Substitutions in a nanobody designed against a Flavobacteriales HIT family protein

The target is a HIT family protein from Flavobacteriales: MSSVFTKIINRVLPAYIVAEDNEHIAFLDINPIAYGHLLVVPKLEVDYIFDIEDPQYIKLFSFAKKVSLAMKKAISCQRISISVIGTEVPHAHIHLIPTNSISDVNFEKEKLSLTHDNMVEITEKIKKFI

The starting nanobody (VHH), numbered sequentially along its chain, is: QVQLQESGGGLVQAGGSLRLSCAASGYTSSIIYMGWYRQAPGKEREFVAAIMGDRGPFYADSVKGRFTISRDNAKNTVYLQMNSLKPEDTAVYYCAALTFRRWRGTLYWGQGTQVTVSS

In silico complex, binder last:
Amino acid sequence: MSSVFTKIINRVLPAYIVAEDNEHIAFLDINPIAYGHLLVVPKLEVDYIFDIEDPQYIKLFSFAKKVSLAMKKAISCQRISISVIGTEVPHAHIHLIPTNSISDVNFEKEKLSLTHDNMVEITEKIKKFI
Amino acid sequence: QVQLQESGGGLVQAGGSLRLSCAASGYTSSIIYMGWYRQAPGKEREFVAAIMGDRGPFYADSVKGRFTISRDNAKNTVYLQMNSLKPEDTAVYYCAALTFRRWRGTLYWGQGTQVTVSS
Repeated sequence: MSSVFTKIINRVLPAYIVAEDNEHIAFLDINPIAYGHLLVVPKLEVDYIFDIEDPQYIKLFSFAKKVSLAMKKAISCQRISISVIGTEVPHAHIHLIPTNSISDVNFEKEKLSLTHDNMVEITEKIKKFI
Repeated sequence: QVQLQESGGGLVQAGGSLRLSCAASGYTSSIIYMGWYRQAPGKEREFVAAIMGDRGPFYADSVKGRFTISRDNAKNTVYLQMNSLKPEDTAVYYCAALTFRRWRGTLYWGQGTQVTVSS
């Protein structure tokens, strides 16, 4: 039984994909805590991010940096925060979160209710700078 | 267990409309996603439209603006309104539902309903 992220990678489930290479994918979080909150995911299905060996571990973070630079150009924010948590989905992933204050990285707060059109617009804005 | 029952397929002229229905029964409280896929002869099954919880709708680019997915919460039923149908929309249409168990998904499929669009 594969993770929901593997189903997105294999195009079984839809997602708002902003970037992809042979080993990685980035797509918007559908329950975002901030406008433009997205996930960077390795195509290799490994639960714990620190079980990923070098150089694949380093490549994952290099891909995340590339995506974060595009996000910063596309979205008005002070910075892009990075978080690795992994308690809910057993497939390693990096949160990239447009951030103006520490409260913007509170995963227990009310999620944003963005429409499909909002999400498409965000996706196209970020893709422009990949 | 989840069971999916599609209905509403048929033969229609190009430019016409059809409305597909998919009723879910059984263990429906764990469903987080319902959607439509299609498979034309000699091609792989492709995504058409979906609703995920309160999120969506999602559409494939090829159907955007012509197809509308909607949900009847009381009946655990999703609908696909297909307008401005083209011959390339001819396919078997499958309903799918995703359940969530220990953070992994199980994808359930209906039996499919044929849609044929004549030129």

Every structure and every effect on binding described here comes from computation, and none has been measured at the bench.

The first variant changes leucine 107 to histidine in the nanobody's CDR3. The starting design, our initial reference, cannot be placed reliably on the target, so we cannot say what the leucine touches. The variant is expected to be a weaker binder, and leucine stays. Its placement is also uncertain, which leaves no structural explanation to offer.

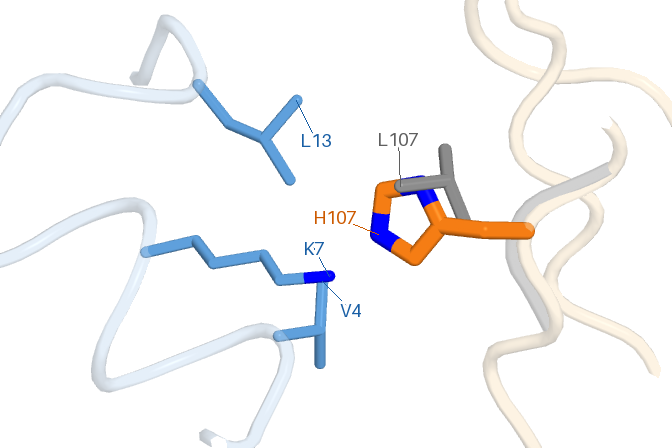
Leucine 107 to histidine near target Val4, Lys7 and Leu13, with the old binder laid onto the new pose, the old side chain in gray, the new one in orange and target residues in blue. These views use one predicted model apiece and draw its polar contacts as dashes; the discussion ignores those that don't recur across predictions.

Also in CDR3, leucine 98 to tyrosine puts a larger, aromatic side chain in place of one whose partners are likewise unknown. The modelled interface deteriorates, and the starting design remains the reference. There is still no trustworthy pose, so we cannot tell whether the ring's bulk or its hydroxyl is at fault.

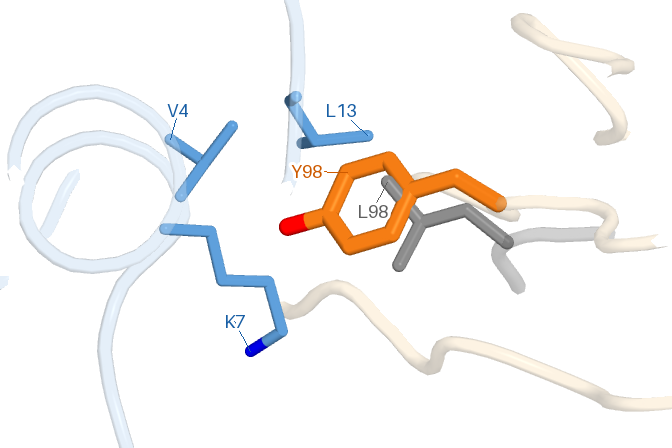
Leucine 98 to tyrosine, shown with target Val4, Lys7 and Leu13.

Tryptophan 103 to arginine exchanges a bulky CDR3 aromatic, again without assignable contacts, for a flexible, positively charged side chain. The modelled interface improves, and this variant becomes the reference. The nanobody now has a defined pose, in which Arg103 forms a salt bridge with target Asp47, hydrogen bonds to the backbone of Gly86 and Thr87, and lies against Thr87, Glu88 and Pro90. An acidic side chain close to backbone carbonyls is a natural home for a guanidinium group, and that match probably anchors the loop.

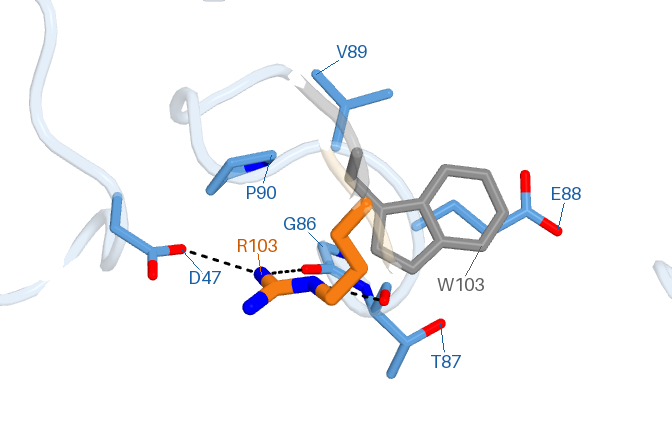
Tryptophan 103 to arginine, shown with target Asp47 and the stretch from Gly86 to Pro90.

The next variant makes neighbouring substitutions in CDR2, arginine 55 to histidine and glycine 56 to leucine. In the reference, Arg55 hydrogen bonds to the backbone of target Ile30 and Leu112 and rests on Ile30, while Gly56 only grazes target Tyr16 and His116. The result is expected to be a much stronger binder, and both substitutions are carried forward. His55 hydrogen bonds to the backbone of target Leu114, and Leu56 takes over the packing against Ile30. Nearby, the nanobody's Pro57 gains contact with target His116, and its Phe58 with target Ala15. A leucine against an isoleucine is a good hydrophobic pairing and may help seat the whole segment, but neither substitution is tested alone, so they share the credit.

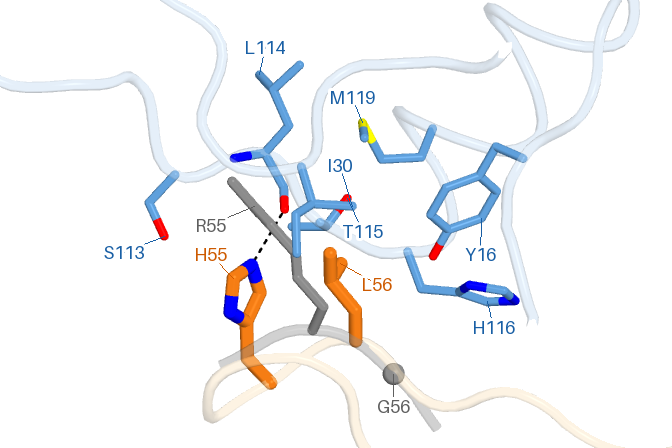
Arginine 55 to histidine and glycine 56 to leucine, shown with target Tyr16, Ile30, Leu114 and His116.

On this new reference, leucine 107 to asparagine alters a residue that makes only glancing contact with target Lys7 and Val12. The modelled interface deteriorates sharply, and the substitution is dropped. Asn107 still brushes Lys7, and the nanobody's Phe100 even gains contact with target Pro90, so the contacts do not account for so large a loss. Since histidine also did worse here, a nonpolar residue may help hold CDR3 in shape.

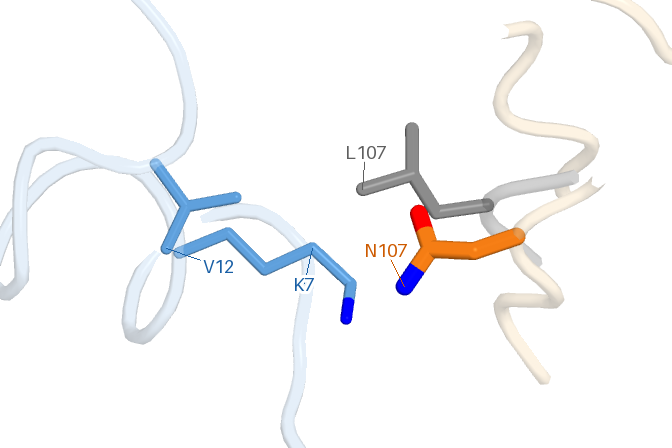
Leucine 107 to asparagine, shown with target Lys7 and Val12.

Phenylalanine 58 to asparagine is then combined with arginine 103 to tryptophan. Phe58 in CDR2 lies across target Pro14, Ala15 and Tyr16, and Arg103 holds its polar network with target Asp47, Gly86 and Thr87. This variant is expected to be a far weaker binder, so the reference stands. The nanobody shifts on the target: Trp103 sits in a mostly hydrophobic patch formed by target Val4, Phe5, Asp29, Ile30, Leu39 and Val89, while Asn58 hydrogen bonds to the backbone of target Arg11 and touches Arg11 and Pro14. The nanobody's Ile32 and Tyr33 pick up contacts and its Phe47 slides from target Pro14 to Val12, but its Tyr37 and His55 lose their hydrogen bonds to the target backbone. Removing anchors from both loops probably lets it settle into a poorer arrangement, whatever new contacts it finds there.

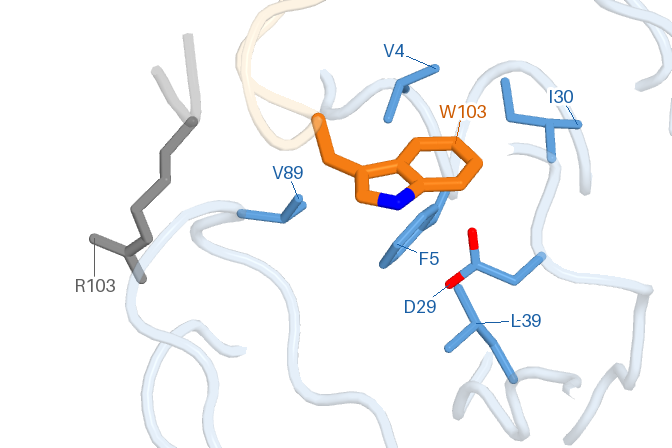
Arginine 103 to tryptophan, with the old binder laid onto the new pose, near target Val4, Phe5, Asp29, Ile30, Leu39 and Val89.

Leucine 98 to valine shortens a CDR3 side chain that, in the reference, rests against target Val4 and Lys7. The modelled interface deteriorates markedly, and leucine is kept. Val98 touches target Leu13 instead, and a new contact between the nanobody's Met52 and target Pro14 does not make up the difference. Taken with the earlier, less interpretable tyrosine result, this suggests that the position needs leucine's particular reach and shape.

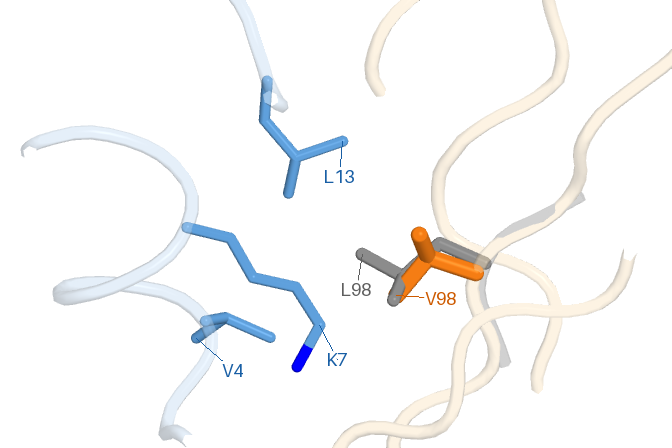
Leucine 98 to valine, shown with target Val4, Lys7 and Leu13.

Another variant pairs tyrosine 33 to isoleucine in CDR1 with arginine 104 to serine in CDR3. Tyr33 covers target Leu13 and Pro14, and Arg104 leans on target Met1. A much weaker binder is expected, and neither substitution is retained. Ile33 keeps Leu13 but misses Pro14, Ser104 has no consistent partner, and the nanobody's Met52 again picks up target Pro14. Both smaller side chains give up packing, which is the likely cost, though their shares cannot be separated.

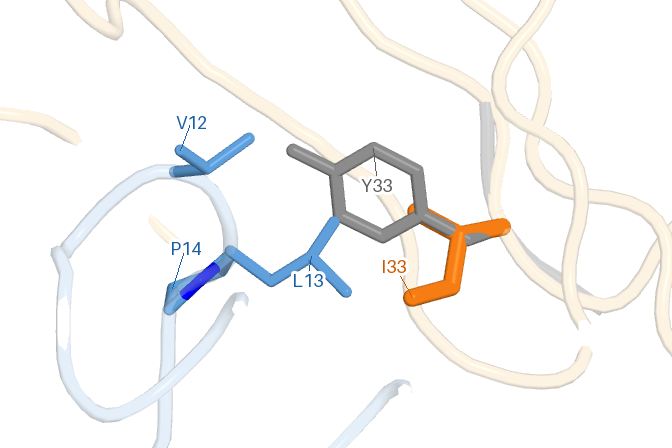
Tyrosine 33 to isoleucine, shown with target Val12, Leu13 and Pro14.

Proline 57 to histidine changes a CDR2 residue that both packs against target His116 and hydrogen bonds to it through its own backbone. Here the modelled interface deteriorates, leaving proline in place. His57 preserves the hydrogen bond but loses the packing. The proline ring presumably offers a compact surface for the target's imidazole, and it may also stiffen this part of CDR2.

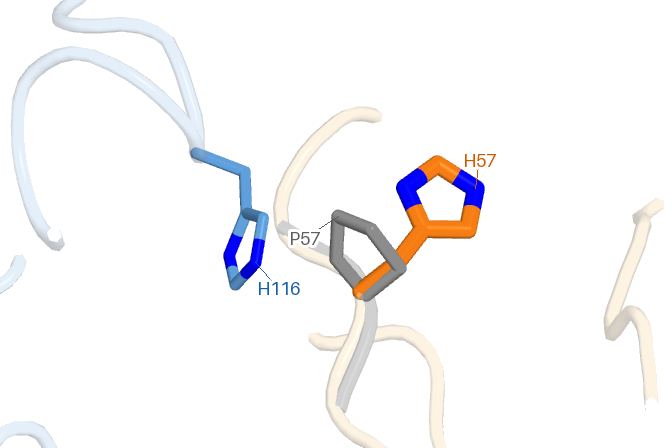
Proline 57 to histidine, shown with target His116.

One position along, phenylalanine 58 to methionine replaces the ring on target Pro14, Ala15 and Tyr16 with a flexible hydrophobic chain. The variant is expected to bind much more weakly and is set aside. Met58 reaches the same target residues, yet the nanobody's His55 loses its hydrogen bond to target Leu114 and its Pro57 no longer packs against target His116. The flat, rigid ring therefore seems to position the neighbouring CDR2 residues as well as making contacts of its own.

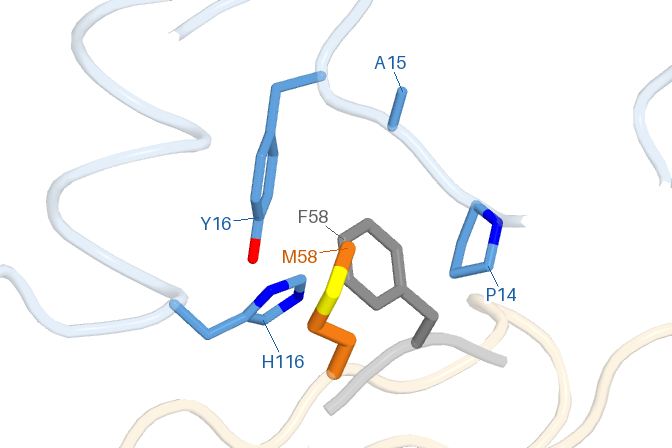
Phenylalanine 58 to methionine, shown with target Pro14, Ala15, Tyr16 and His116.

Arginine 103 to tyrosine puts a neutral aromatic at the position that engages target Asp47 and the loop from Gly86 to Pro90. The modelled interface deteriorates by a wide margin, so arginine remains. Tyr103 only packs against target Glu88, and the salt bridge and backbone hydrogen bonds are gone. Because this substitution comes alone, it supports the idea that the site rewards arginine's charge and hydrogen bond donors more than bulk.

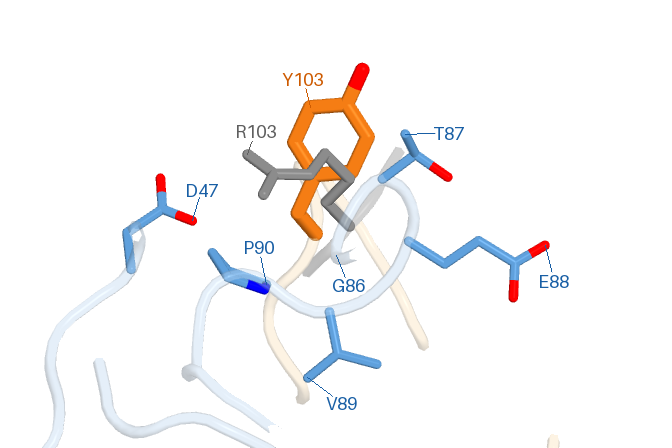
Arginine 103 to tyrosine, shown with target Asp47, Gly86, Thr87, Glu88 and Pro90.

Tyrosine 33 to tryptophan enlarges the CDR1 aromatic that sits on target Leu13 and Pro14. The expected result is a far weaker binder, and the reference is unchanged. Trp33 holds Leu13 but not Pro14, and the nanobody's Arg103 loses its packing against target Thr87. Both isoleucine and tryptophan miss Pro14, which suggests that tyrosine's shape fits here in a way that hydrophobicity alone cannot reproduce.

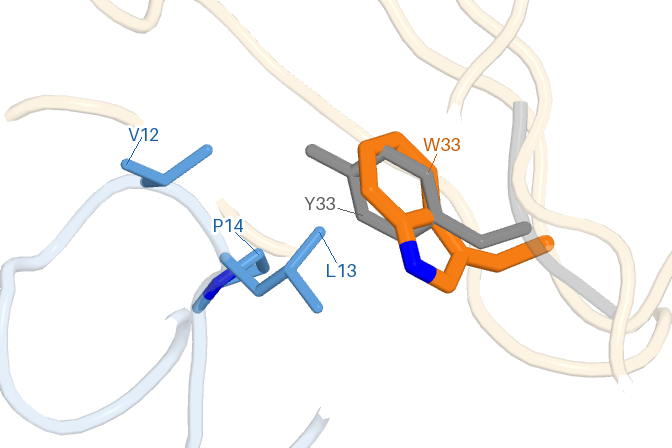
Tyrosine 33 to tryptophan, shown with target Val12, Leu13 and Pro14.

Methionine 52 to tryptophan enlarges a CDR2 side chain whose only partner is target Ile30. With it the modelled interface improves, and the variant takes over as the reference. Trp52 keeps Ile30, extends to target Leu13 and hydrogen bonds to the backbone of target Pro14. The indole probably suits this spot because it is broad enough to span these aliphatic side chains and carries an NH that can pair with a backbone carbonyl.

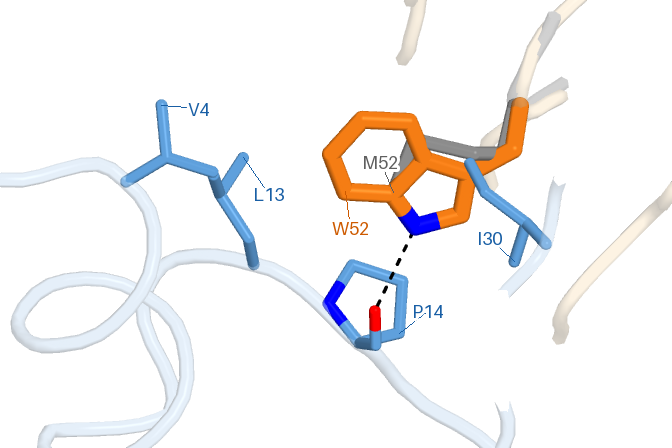
Methionine 52 to tryptophan, shown with target Val4, Leu13, Pro14 and Ile30.

With Trp52 in the nanobody, phenylalanine 58 to valine puts a small branched residue where the ring meets target Pro14, Ala15 and Tyr16. The modelled interface deteriorates, and phenylalanine is retained. Val58 loses Ala15, the nanobody's Trp52 and His55 lose their hydrogen bonds to the target backbone, and its Pro57 loses its packing on target His116. New contacts from binder His55 to target Ser113 and from binder Leu56 to target Met119 do not compensate. As with methionine, CDR2 appears to sit differently without the ring.

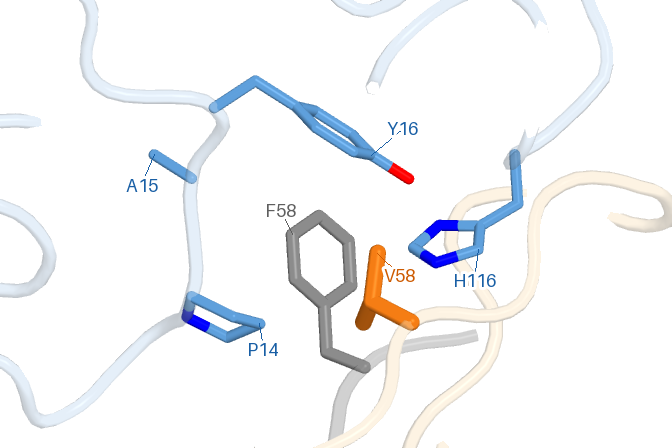
Phenylalanine 58 to valine, shown with target Pro14, Ala15, Tyr16 and His116.

Phenylalanine 58 to methionine returns together with arginine 103 to alanine, changing both the ring on target Pro14 through Tyr16 and the partner of target Asp47. This variant is expected to be a weaker binder and is not kept. Ala103 touches only target Pro90. Met58 keeps the ring's partners, but the hydrogen bonds from the nanobody's Trp52 and His55 and the packing by its Pro57 again disappear. A new salt bridge between binder Lys64 and target Asp117 may offset some of this. The loss is smaller than for methionine alone, but the references differ, so that is no evidence that alanine helps.

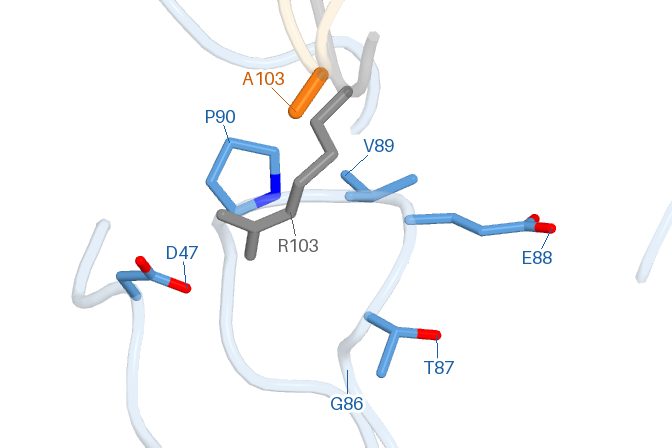
Arginine 103 to alanine, shown with target Asp47 and the stretch from Gly86 to Pro90.

The best design overall carries methionine 52 to tryptophan, arginine 55 to histidine, glycine 56 to leucine and tryptophan 103 to arginine. Its interface is confidently predicted, and it is expected to be a much stronger binder than the starting design.

Its sequence is: QVQLQESGGGLVQAGGSLRLSCAASGYTSSIIYMGWYRQAPGKEREFVAAIWGDHLPFYADSVKGRFTISRDNAKNTVYLQMNSLKPEDTAVYYCAALTFRRRRGTLYWGQGTQVTVSS

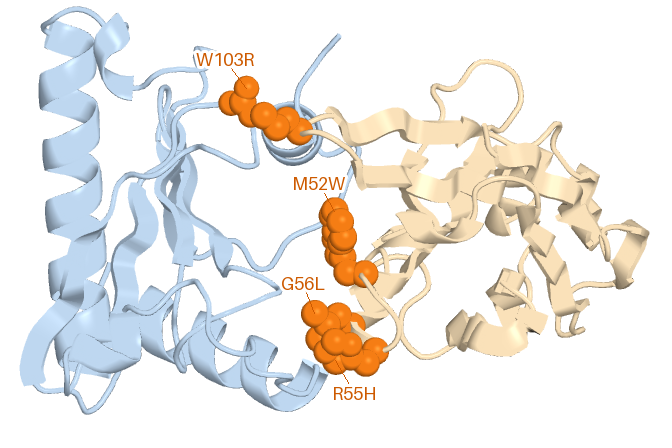
The whole final complex, with the target in pale blue, the nanobody in pale orange and the side chains that differ from the start as orange spheres.

Against this target, the predictions favor a polar anchor combined with closely fitted hydrophobic packing. The anchor is arginine at binder position 103, reaching target Asp47 and the backbone of Gly86 and Thr87. The packing centres on the target's stretch from Val12 to Tyr16, which is met by binder aromatics: Tyr33, Trp52 and Phe58, along with the unvaried framework residues Tyr37 and Phe47. In the rest of CDR2, the models favor His55 and Leu56 as a pair, with histidine bonding to the backbone of target Leu114 and leucine against target Ile30 and His116, and they favor Pro57 beside that same His116. In CDR3, Leu98 and Phe100 cover target Val4, with Phe100 also reaching target Val89 and Arg104 resting on target Met1.

The predictions argue against neutral aromatics at binder position 103, polar residues at 107, replacing the proline at 57, giving up the ring at 58, and moving to either larger or smaller side chains at 33 and 98. They favor added bulk where it keeps existing contacts and brings a matching hydrogen bond, as tryptophan does at 52.